The starting design was an antibody Fv modelled against a NIPSNAP domain-containing protein from Bacteroidota, where it sat over a mostly helical surface and reached a few neighbouring strand residues.

Target sequence: MDLKNGKINNIFHKPETLKQEVKSYKNVKMMIEIRIYKLKKGTSQEYKKVFTQESLPMLRRWSVNVIAYGFSLDDEDTFYLIRGYKDLDDRQQSQDAFYGSDEWRLGPREAIIACIESYNVMIVEADIDLFKKSFSLLT

Starting design: VH: QVQLKQSGPGLVAPSQSLSITCTVSGFSLTSYSVSWVRQPPGKGLEWLGVIIHTGSTYYNSALKSRLTISKDNSKSQVFLKMNSLQSEDTARYYCASRGILDPSKHYWGQGTSVTVSA VL: DVLMTQSPLSLPVSLGDQASISCRSSQSLEDFFSPGYLEWYLQKPGQSPKLLIYKVSNRYSGVPNRFSGSGSGTDFTLKISRVEAEDLGVYYCFQTFGRPRTFGGGTKLEIK

In silico complex, binder last:
């Protein structure tokens, strides 16, 4: 299920510096998935327990780049999970492998899904290092 | 060259325990899961449980109190133990493997016939 | 437990016929993370079961393209476009969505 081709058009910017300095700013952009779950009322503590004790360690064993996660500051029933990928193909392959695995499907999947009412996903291009720094002071 | 070879007793007395060994070759138990499935004579297939690459186990809930699945990665062996056997446990018992990174890699043992009778 | 219901229980055919086997689950086999959790197996007399189809429609290695799987939600179908003698045996659907994982009751494909 491909929800989006979520590339963001770059805003053209005219550099005012010397010609040779303009060429050095190109970096390889990476893709960031921002996933937000609305949790069923009364399930946030169970979700937190299963996510931190089972899902998160599992994601890391599968080499999924978990950038940030947590609850909304003003709503205990809203949870975010931010992950990094090289591109859309990498995301598809990584998620097919992880969510198709016996480790996930026989492990925390049922408990996690039981807590989730709905979800939204947004996929953007970003510099992962800058994005991680935005969250390191809050977690 | 992938093989799952099963060994264990064919005849078991009521109330006794069953032990079956599944010895695998051609792959590593650190990259495959191994499931156990049984089939009573003339009947369908019943999933019993699984041990995954990390050593975690998951069981058919109706049988959980009587089942233990374990493995020895260095010997390439997976073990099924079932306690308190009764006549309804008479079946052919299979081990079957599946690749963690590639679920299309899927192989079955030859099966072990187990009869529970006095 | 997810109940898997197959029909028909017995399917007599002539060689070369098209065959269609139905599998229905008591609850959806899809979730937010993955499409269908359904497989098809063939067990020939005296043999271990063999995987034919995984993830609803993906043919396992070496399975001829006369086999096709389709369906979604709770309703799934295995089709054989031209039955050959090597296709005879008992077909099982199998769900990997819930715990325990469960098989359908089987469909025997046999000669008329």
């Amino acid at each position: 299920m491909d929800l989006k081709n979520g590339k963001i058009n770059n805003i053209f910017h005219k550099p005012e510096t010397l010609k040779q300095e303009v060429k050095s700013y190109k970096n390889v952009k990476m893709m960031i998935e921002i996933r937000i779950y609305k949790l069923k009322k009364g399930t946030s503590q169970e979700y937190k327990k299963v996510f931190t004790q089972e899902s998160l360690p599992m994601l890391r064993r599968w080499s999924v780049n978990v950038i940030a996660y947590g609850f909304s500051l003003d709503d205990e029933d809203t949870f975010y999970l931010i992950r990094g990928y090289k591109d859309l193909d990498d995301r598809q392959q990584s998620q097919d492998a992880f969510y198709g695995s016996d480790e996930w499907r026989l492990g925390p999947r049922e408990a996690i899904i039981a807590c989730i009412e709905s979800y939204n996903v947004m996929i953007v291009e970003a510099d992962i290092d800058l994005f991680k720094k935005s969250f390191s002071l809050l977690t | 060259q992938v093989q799952l070879k099963q060994s264990g007793p064919g005849l078991v007395a009521p109330s006794q325990s069953l032990s079956i060994t599944c010895t695998v070759s051609g792959f590593s138990l650190t990259s495959y899961s191994v499931s156990w499935v049984r089939q009573p004579p003339g009947k369908g297939l019943e999933w019993l449980g699984v041990i995954i690459h990390t050593g975690s186990t998951y069981y058919n809930s109706a049988l959980k109190s009587r089942l233990t699945i374990s493995k020895d990665n260095s010997k390439s062996q997976v073990f099924l133990k079932m306690n308190s056997l009764q006549s309804e446990d008479t079946a052919r018992y299979y081990c079957a493997s599946r690749g963690i990174l590639d679920p299309s890699k899927h192989y079955w043992g030859q099966g072990t016939s187990v009869t529970v009778s006095a | 437990d997810v109940l898997m219901t197959q029909s028909p229980l017995s399917l007599p055919v002539s060689l070369g016929d098209q065959a269609s086997i139905s599998c229905r689950s008591s609850q959806s086999l899809e979730d937010f993370f993955s499409p269908g959790y359904l497989e098809w197996y063939l067990q020939k007399p005296g043999q271990s079961p063999k995987l034919l189809i995984y993830k609803v429609s993906n043919r396992y290695s070496g399975v001829p393209n006369r086999f096709s799987g389709s369906g979604s939600g709770t309703d799934f179908t295995l089709k054989i476009s031209r039955v050959e003698a090597e296709d005879l045996g008992v077909y099982y659907c199998f769900q990997t969505f819930g715990r325990p994982r469960t098989f359908g009751g089987g469909t025997k494909l046999e000669i008329k």

All structures and binding effects described here were computed, not measured. Numbering runs sequentially along each chain; antibody residues are marked VH or VL, and unmarked residues belong to the target.

The first VL binding loop supplied much of the hydrophobic contact. VL Phe33 nestled among the target's Tyr37, Tyr99, Trp104, Ile112 and Ile113, while VL Phe32 lay against Ile116 and Tyr119. Salt bridges joined VL Asp31 to Arg109 and VL Arg101 to Asp102. VL Arg99 and VH Tyr58 both met Leu106, and VH His53 hydrogen-bonded to Glu103. This design served as the first reference, meaning the best design so far, on which each change was made and against which it was judged.

VH Ser33Thr/VL Ser34Thr was predicted to improve binding and became the reference. Threonine keeps serine's hydroxyl and adds a methyl group. VH Thr33 retained the hydrogen bond to Asp102 and now also packed against it, and VL Thr34 reached Arg105 where serine had no stable partner. The added packing probably outweighed a lost contact between VH Ile100 and Trp62, though neither change was tested alone.

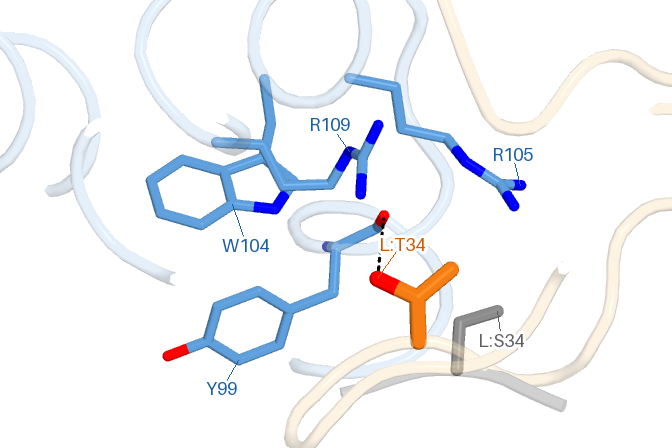
VL Ser34Thr near Tyr99, Trp104, Arg105 and Arg109, with the old side chain gray, the new one orange and target residues blue. These views use one predicted model apiece and draw its polar contacts as dashes; the text goes by what most predictions agree on, which may be fewer bonds.

With VH Thr54Asn/VL Phe33Tyr, predicted binding stayed about the same. VH Asn54 hydrogen-bonded to Glu103, which threonine had only grazed. VL Tyr33 bonded to the target's Tyr37 but gave up phenylalanine's contacts with Ile112 and Ile116. Polar gains may have balanced hydrophobic losses, and the reference stood.

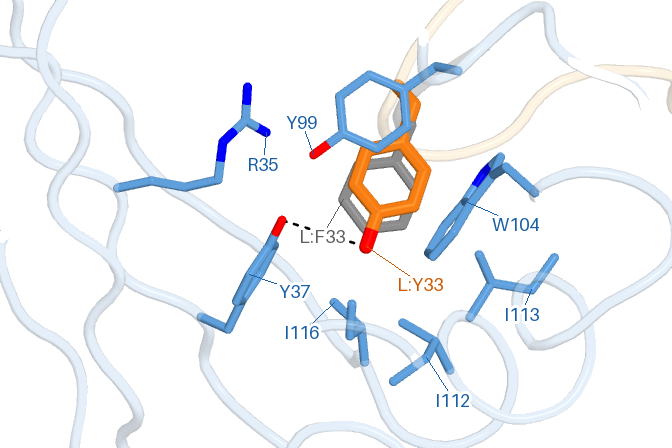
VL Phe33Tyr among target Tyr37, Tyr99, Trp104, Ile112 and Ile116.

VL Tyr37Gln made little difference to predicted binding and was not kept. The tyrosine had rested on Gly100 and Arg105, and glutamine still reached Arg105, suggesting that a ring was not essential here.

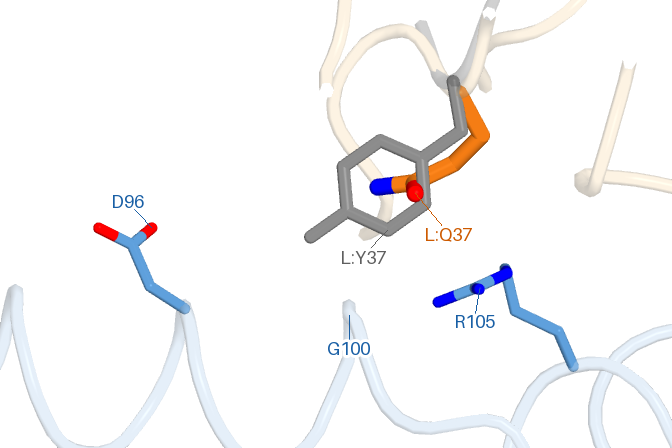
VL Tyr37Gln beside target Asp96, Gly100 and Arg105.

The prediction for VH Tyr58Gln was likewise neutral, leaving the reference in place. Glutamine lost most of the ring's contact with Leu106, but VH Val50 and VH Ile52 picked up contact with that leucine, perhaps compensating.

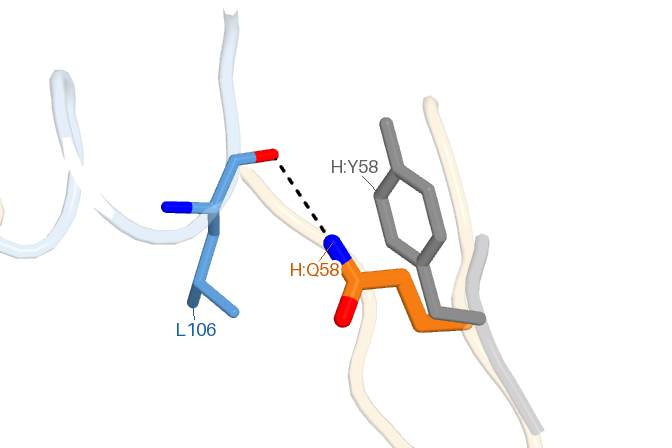
VH Tyr58Gln at target Leu106, with the old binder laid onto the new pose.

VH Thr54Ser/VL Arg101Asp was predicted to impair binding severely and was discarded. The VH change removed only a glancing contact with Glu103. The VL change reversed a charge, trading the salt bridge to Asp102 for one to Arg105. The antibody shifted, and the bridge from VL Asp31 to Arg109 broke too. Charge reversal seemed the likelier cause: a new ion pair need not repay the disruption of existing ones.

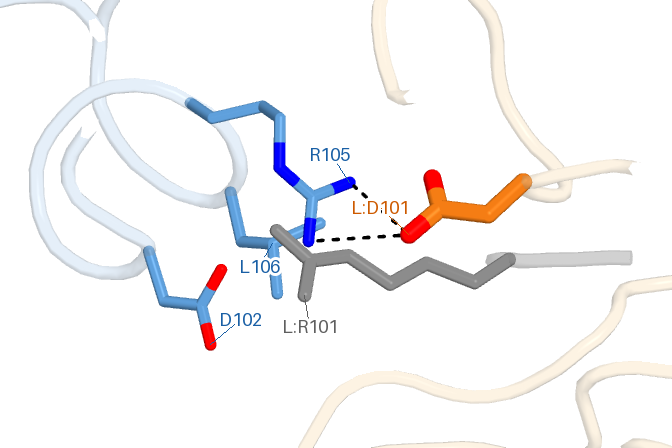
VL Arg101Asp with target Asp102, Arg105 and Leu106.

On its own, VL Phe33Tyr left predicted binding essentially unchanged and was not adopted. It again gained a hydrogen bond to the target's Tyr37 and lost contact with Ile112 and Ile116. A hydroxyl apparently offered no net benefit in this largely hydrophobic pocket.

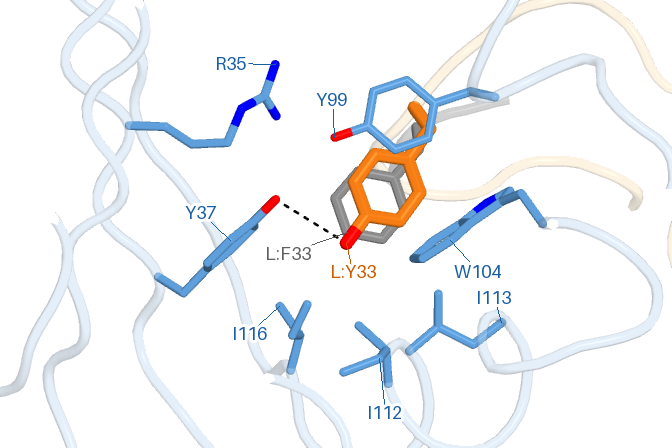
VL Phe33Tyr amid target Tyr37, Tyr99, Trp104 and Ile113.

VL Arg101Thr was predicted to impair binding greatly. Arginine had paired with Asp102 and leaned on Leu106, roles that a short, neutral threonine would struggle to fill. The rejected design could not be placed reliably, so its contacts were unknown, but together with the aspartate result it pointed to a need for a long, positive side chain.

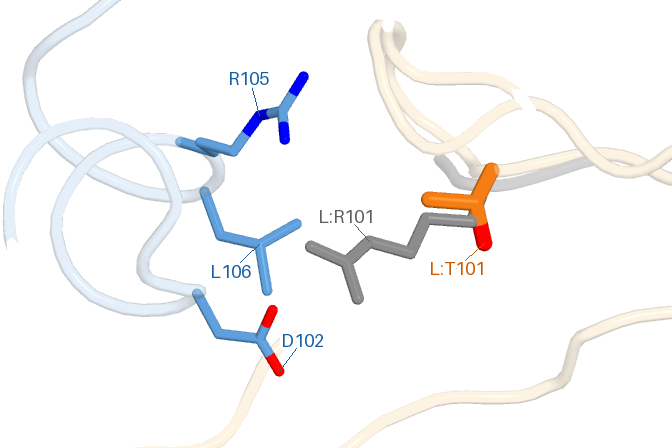
VL Arg101Thr laid onto the earlier design's pose, near target Asp102, Arg105 and Leu106.

For VH Leu101Phe/VL Thr96Tyr, the prediction was a large impairment of binding, and both changes were dropped. The original residues had only brushed Trp62 and Arg105, respectively. Larger rings may not have fitted, but without a trustworthy model of the complex, contacts could not explain the loss.

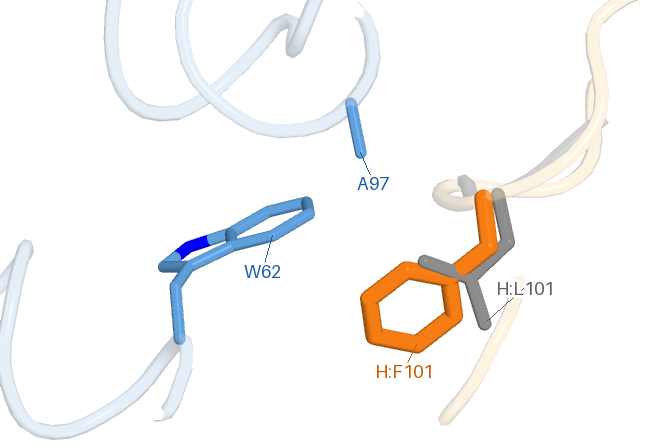
VH Leu101Phe near target Trp62 and Ala97.

VL Arg99Tyr was also predicted to impair binding sharply and was set aside. Arginine had lain along Leu106 and hydrogen-bonded to its backbone. A rigid tyrosine plausibly could not do both, although its placement was too uncertain to tell.

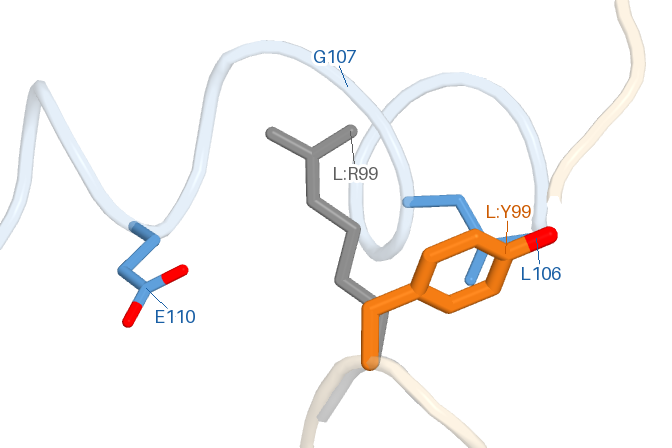
VL Arg99Tyr laid onto the earlier design's pose, beside target Leu106, Gly107 and Glu110.

VL Phe33Leu was predicted to improve binding greatly and gave the next reference. Leucine kept the contacts with Tyr99, Trp104 and Ile113 while releasing the target's Tyr37, Ile112 and Ile116. Around it, VL Phe32 took over contact with the target's Tyr37, and VL Thr34 gained a hydrogen bond to Trp104. The smaller hydrophobic side chain may have let the whole loop settle better than either aromatic residue had, even though it touched less of the target itself.

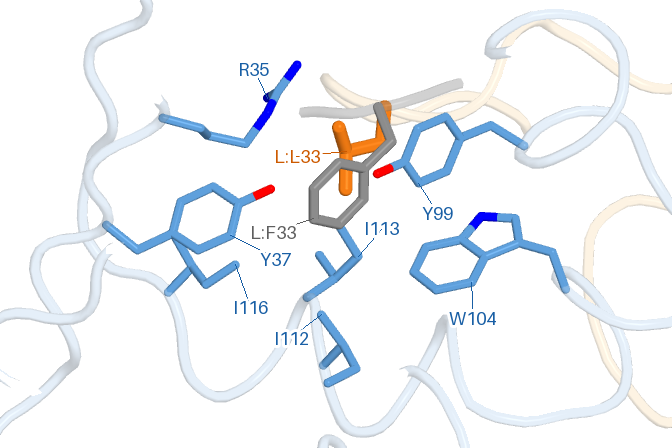
VL Phe33Leu among target Tyr37, Tyr99, Trp104 and Ile113.

Next came VH His53Tyr/VL Phe32Leu, which was predicted to improve binding and was carried forward as the reference. VH Tyr53 preserved histidine's interactions with Glu103 and added a hydrogen bond to Trp62. VL Leu32 stayed on Ile116 and Tyr119 but left Ile113 and the target's Tyr37, which VL Leu33 now touched. At Asp102, a salt bridge from VH Arg98 replaced the contacts of VH Thr33. Either change, or both, could have produced the gain.

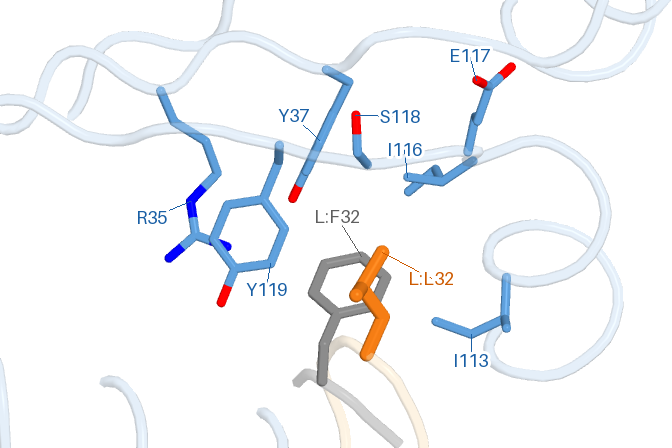
VL Phe32Leu with target Tyr37, Ile113, Ile116 and Tyr119.

VL Thr34Glu was predicted to impair binding heavily and was rejected. Threonine had bonded to Trp104 and packed against Arg105 and Arg109. Glutamate lost these contacts, touched Tyr99 and ended up near the negatively charged Asp96. The nearby arginines might have suggested a home for an acid, but repulsion and the lost hydrogen bond probably dominated.

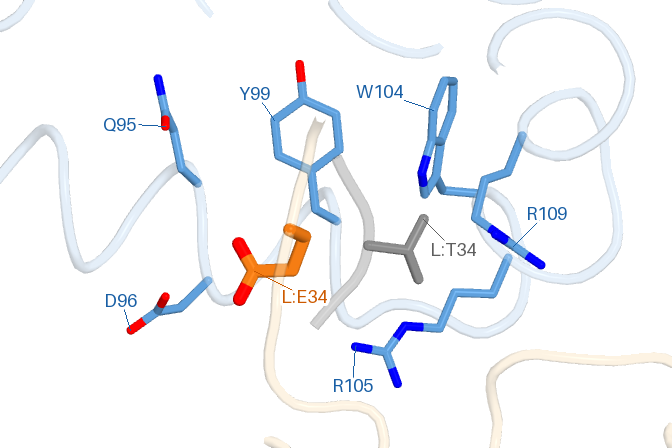
VL Thr34Glu near target Asp96, Tyr99, Trp104, Arg105 and Arg109.

VH Tyr53Ser/VL Pro35Gly strongly impaired predicted binding, so the reference held. Serine still bonded to Glu103 but no longer to Trp62. Glycine lost proline's packing against Tyr99 and Gly100 and its backbone hydrogen bond to Arg105. The antibody moved, and VL Leu33 parted from Tyr99 and Trp104. A more flexible VL loop was a plausible cause, though the VH change may have contributed.

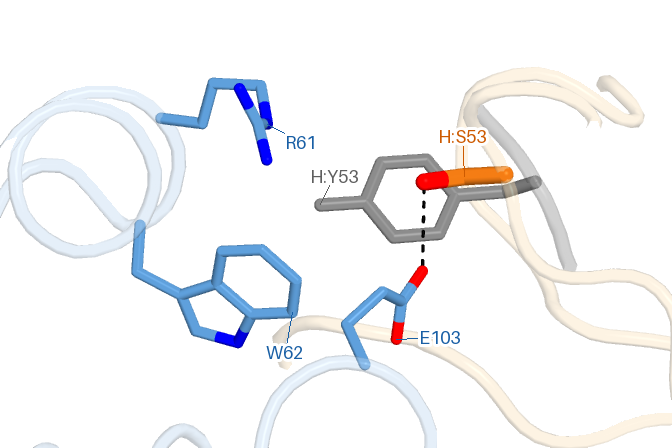
VH Tyr53Ser beside target Arg61, Trp62 and Glu103.

VH Tyr53Glu/VL Phe97Tyr came out about level with the reference in predicted binding and was not retained. Glutamate lost tyrosine's hydrogen bonds and brought a like charge close to Glu103. Meanwhile, VL Tyr97 added hydrogen bonds to Arg109, where phenylalanine had only packed. One change may have masked the other.

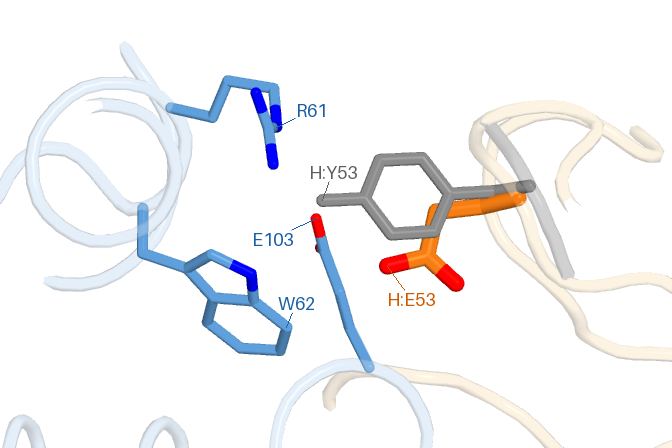
VH Tyr53Glu with target Arg61, Trp62 and Glu103.

The single change VH Tyr53Asn was predicted to impair binding and was dropped. The shorter asparagine lost the bond to Trp62 and scarcely reached Glu103, and the bridge from VH Arg98 to Asp102 disappeared. This suggested that tyrosine's reach was useful.

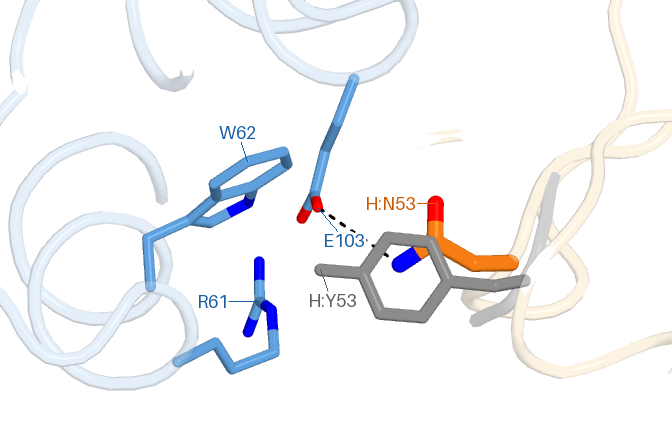
VH Tyr53Asn near target Arg61, Trp62 and Glu103.

VL Leu32Phe/VL Gly36Asn was predicted to impair binding severely and was not kept. Phenylalanine regained Ile113 and the target's Tyr37, while VL Leu33 lost the latter. Asparagine found no lasting partner where glycine had skimmed Arg105. Since earlier references had carried VL Phe32, a loop strained by losing glycine was a reasonable but unproven explanation.

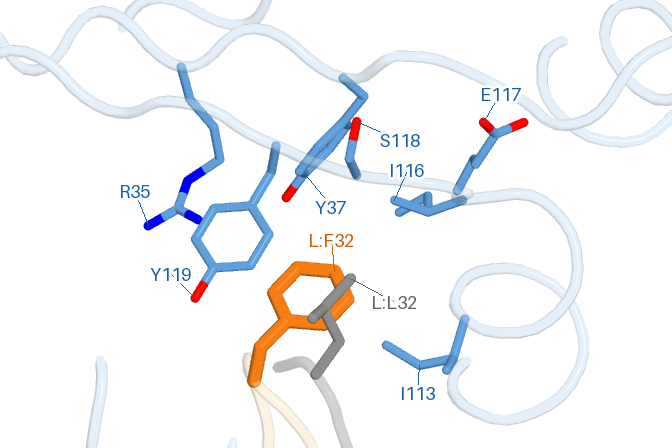
VL Leu32Phe among target Tyr37, Ile113, Ile116 and Tyr119.

The best design overall carried VH Ser33Thr/His53Tyr and VL Phe32Leu/Phe33Leu/Ser34Thr. It was predicted to bind far better than the starting design, with a confidently modelled interface.

Final design: VH: QVQLKQSGPGLVAPSQSLSITCTVSGFSLTSYTVSWVRQPPGKGLEWLGVIIYTGSTYYNSALKSRLTISKDNSKSQVFLKMNSLQSEDTARYYCASRGILDPSKHYWGQGTSVTVSA VL: DVLMTQSPLSLPVSLGDQASISCRSSQSLEDLLTPGYLEWYLQKPGQSPKLLIYKVSNRYSGVPNRFSGSGSGTDFTLKISRVEAEDLGVYYCFQTFGRPRTFGGGTKLEIK

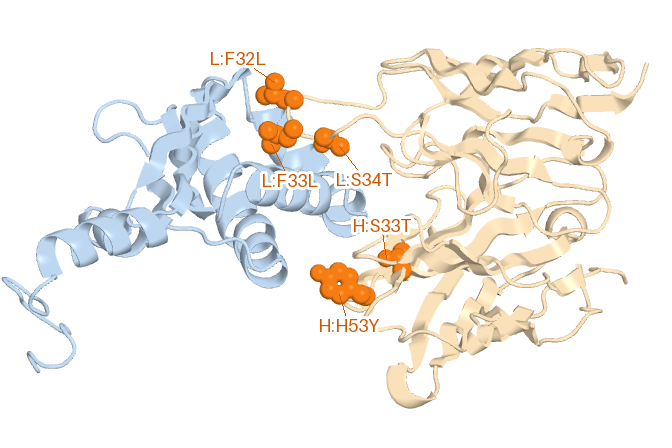
The whole final complex, with the target pale blue, the antibody pale orange and side chains that differ from the start as orange spheres.

For this target, the predictions favored a compact hydrophobic VL loop over the patch around Tyr99, Trp104, Ile113 and Tyr119. Leucine in place of an aromatic ring at VL 33 had the clearest support; leucine at VL 32 was assessed only alongside other changes. They also favored a small, neutral hydrogen-bonding residue at VL 34 and, less certainly, keeping VL Pro35 and VL Gly36.

Around that loop, the preferred arrangement had VL Arg101 paired with Asp102, VL Arg99 holding Leu106, VL Asp31 facing Arg109, and VH Tyr53 spanning Trp62 and Glu103. VL 37 and VH 58 tolerated glutamine. The predictions argued against replacing either of those VL arginines, putting an acid at VL 34, or adding bulky rings at VH 101 and VL 96 together.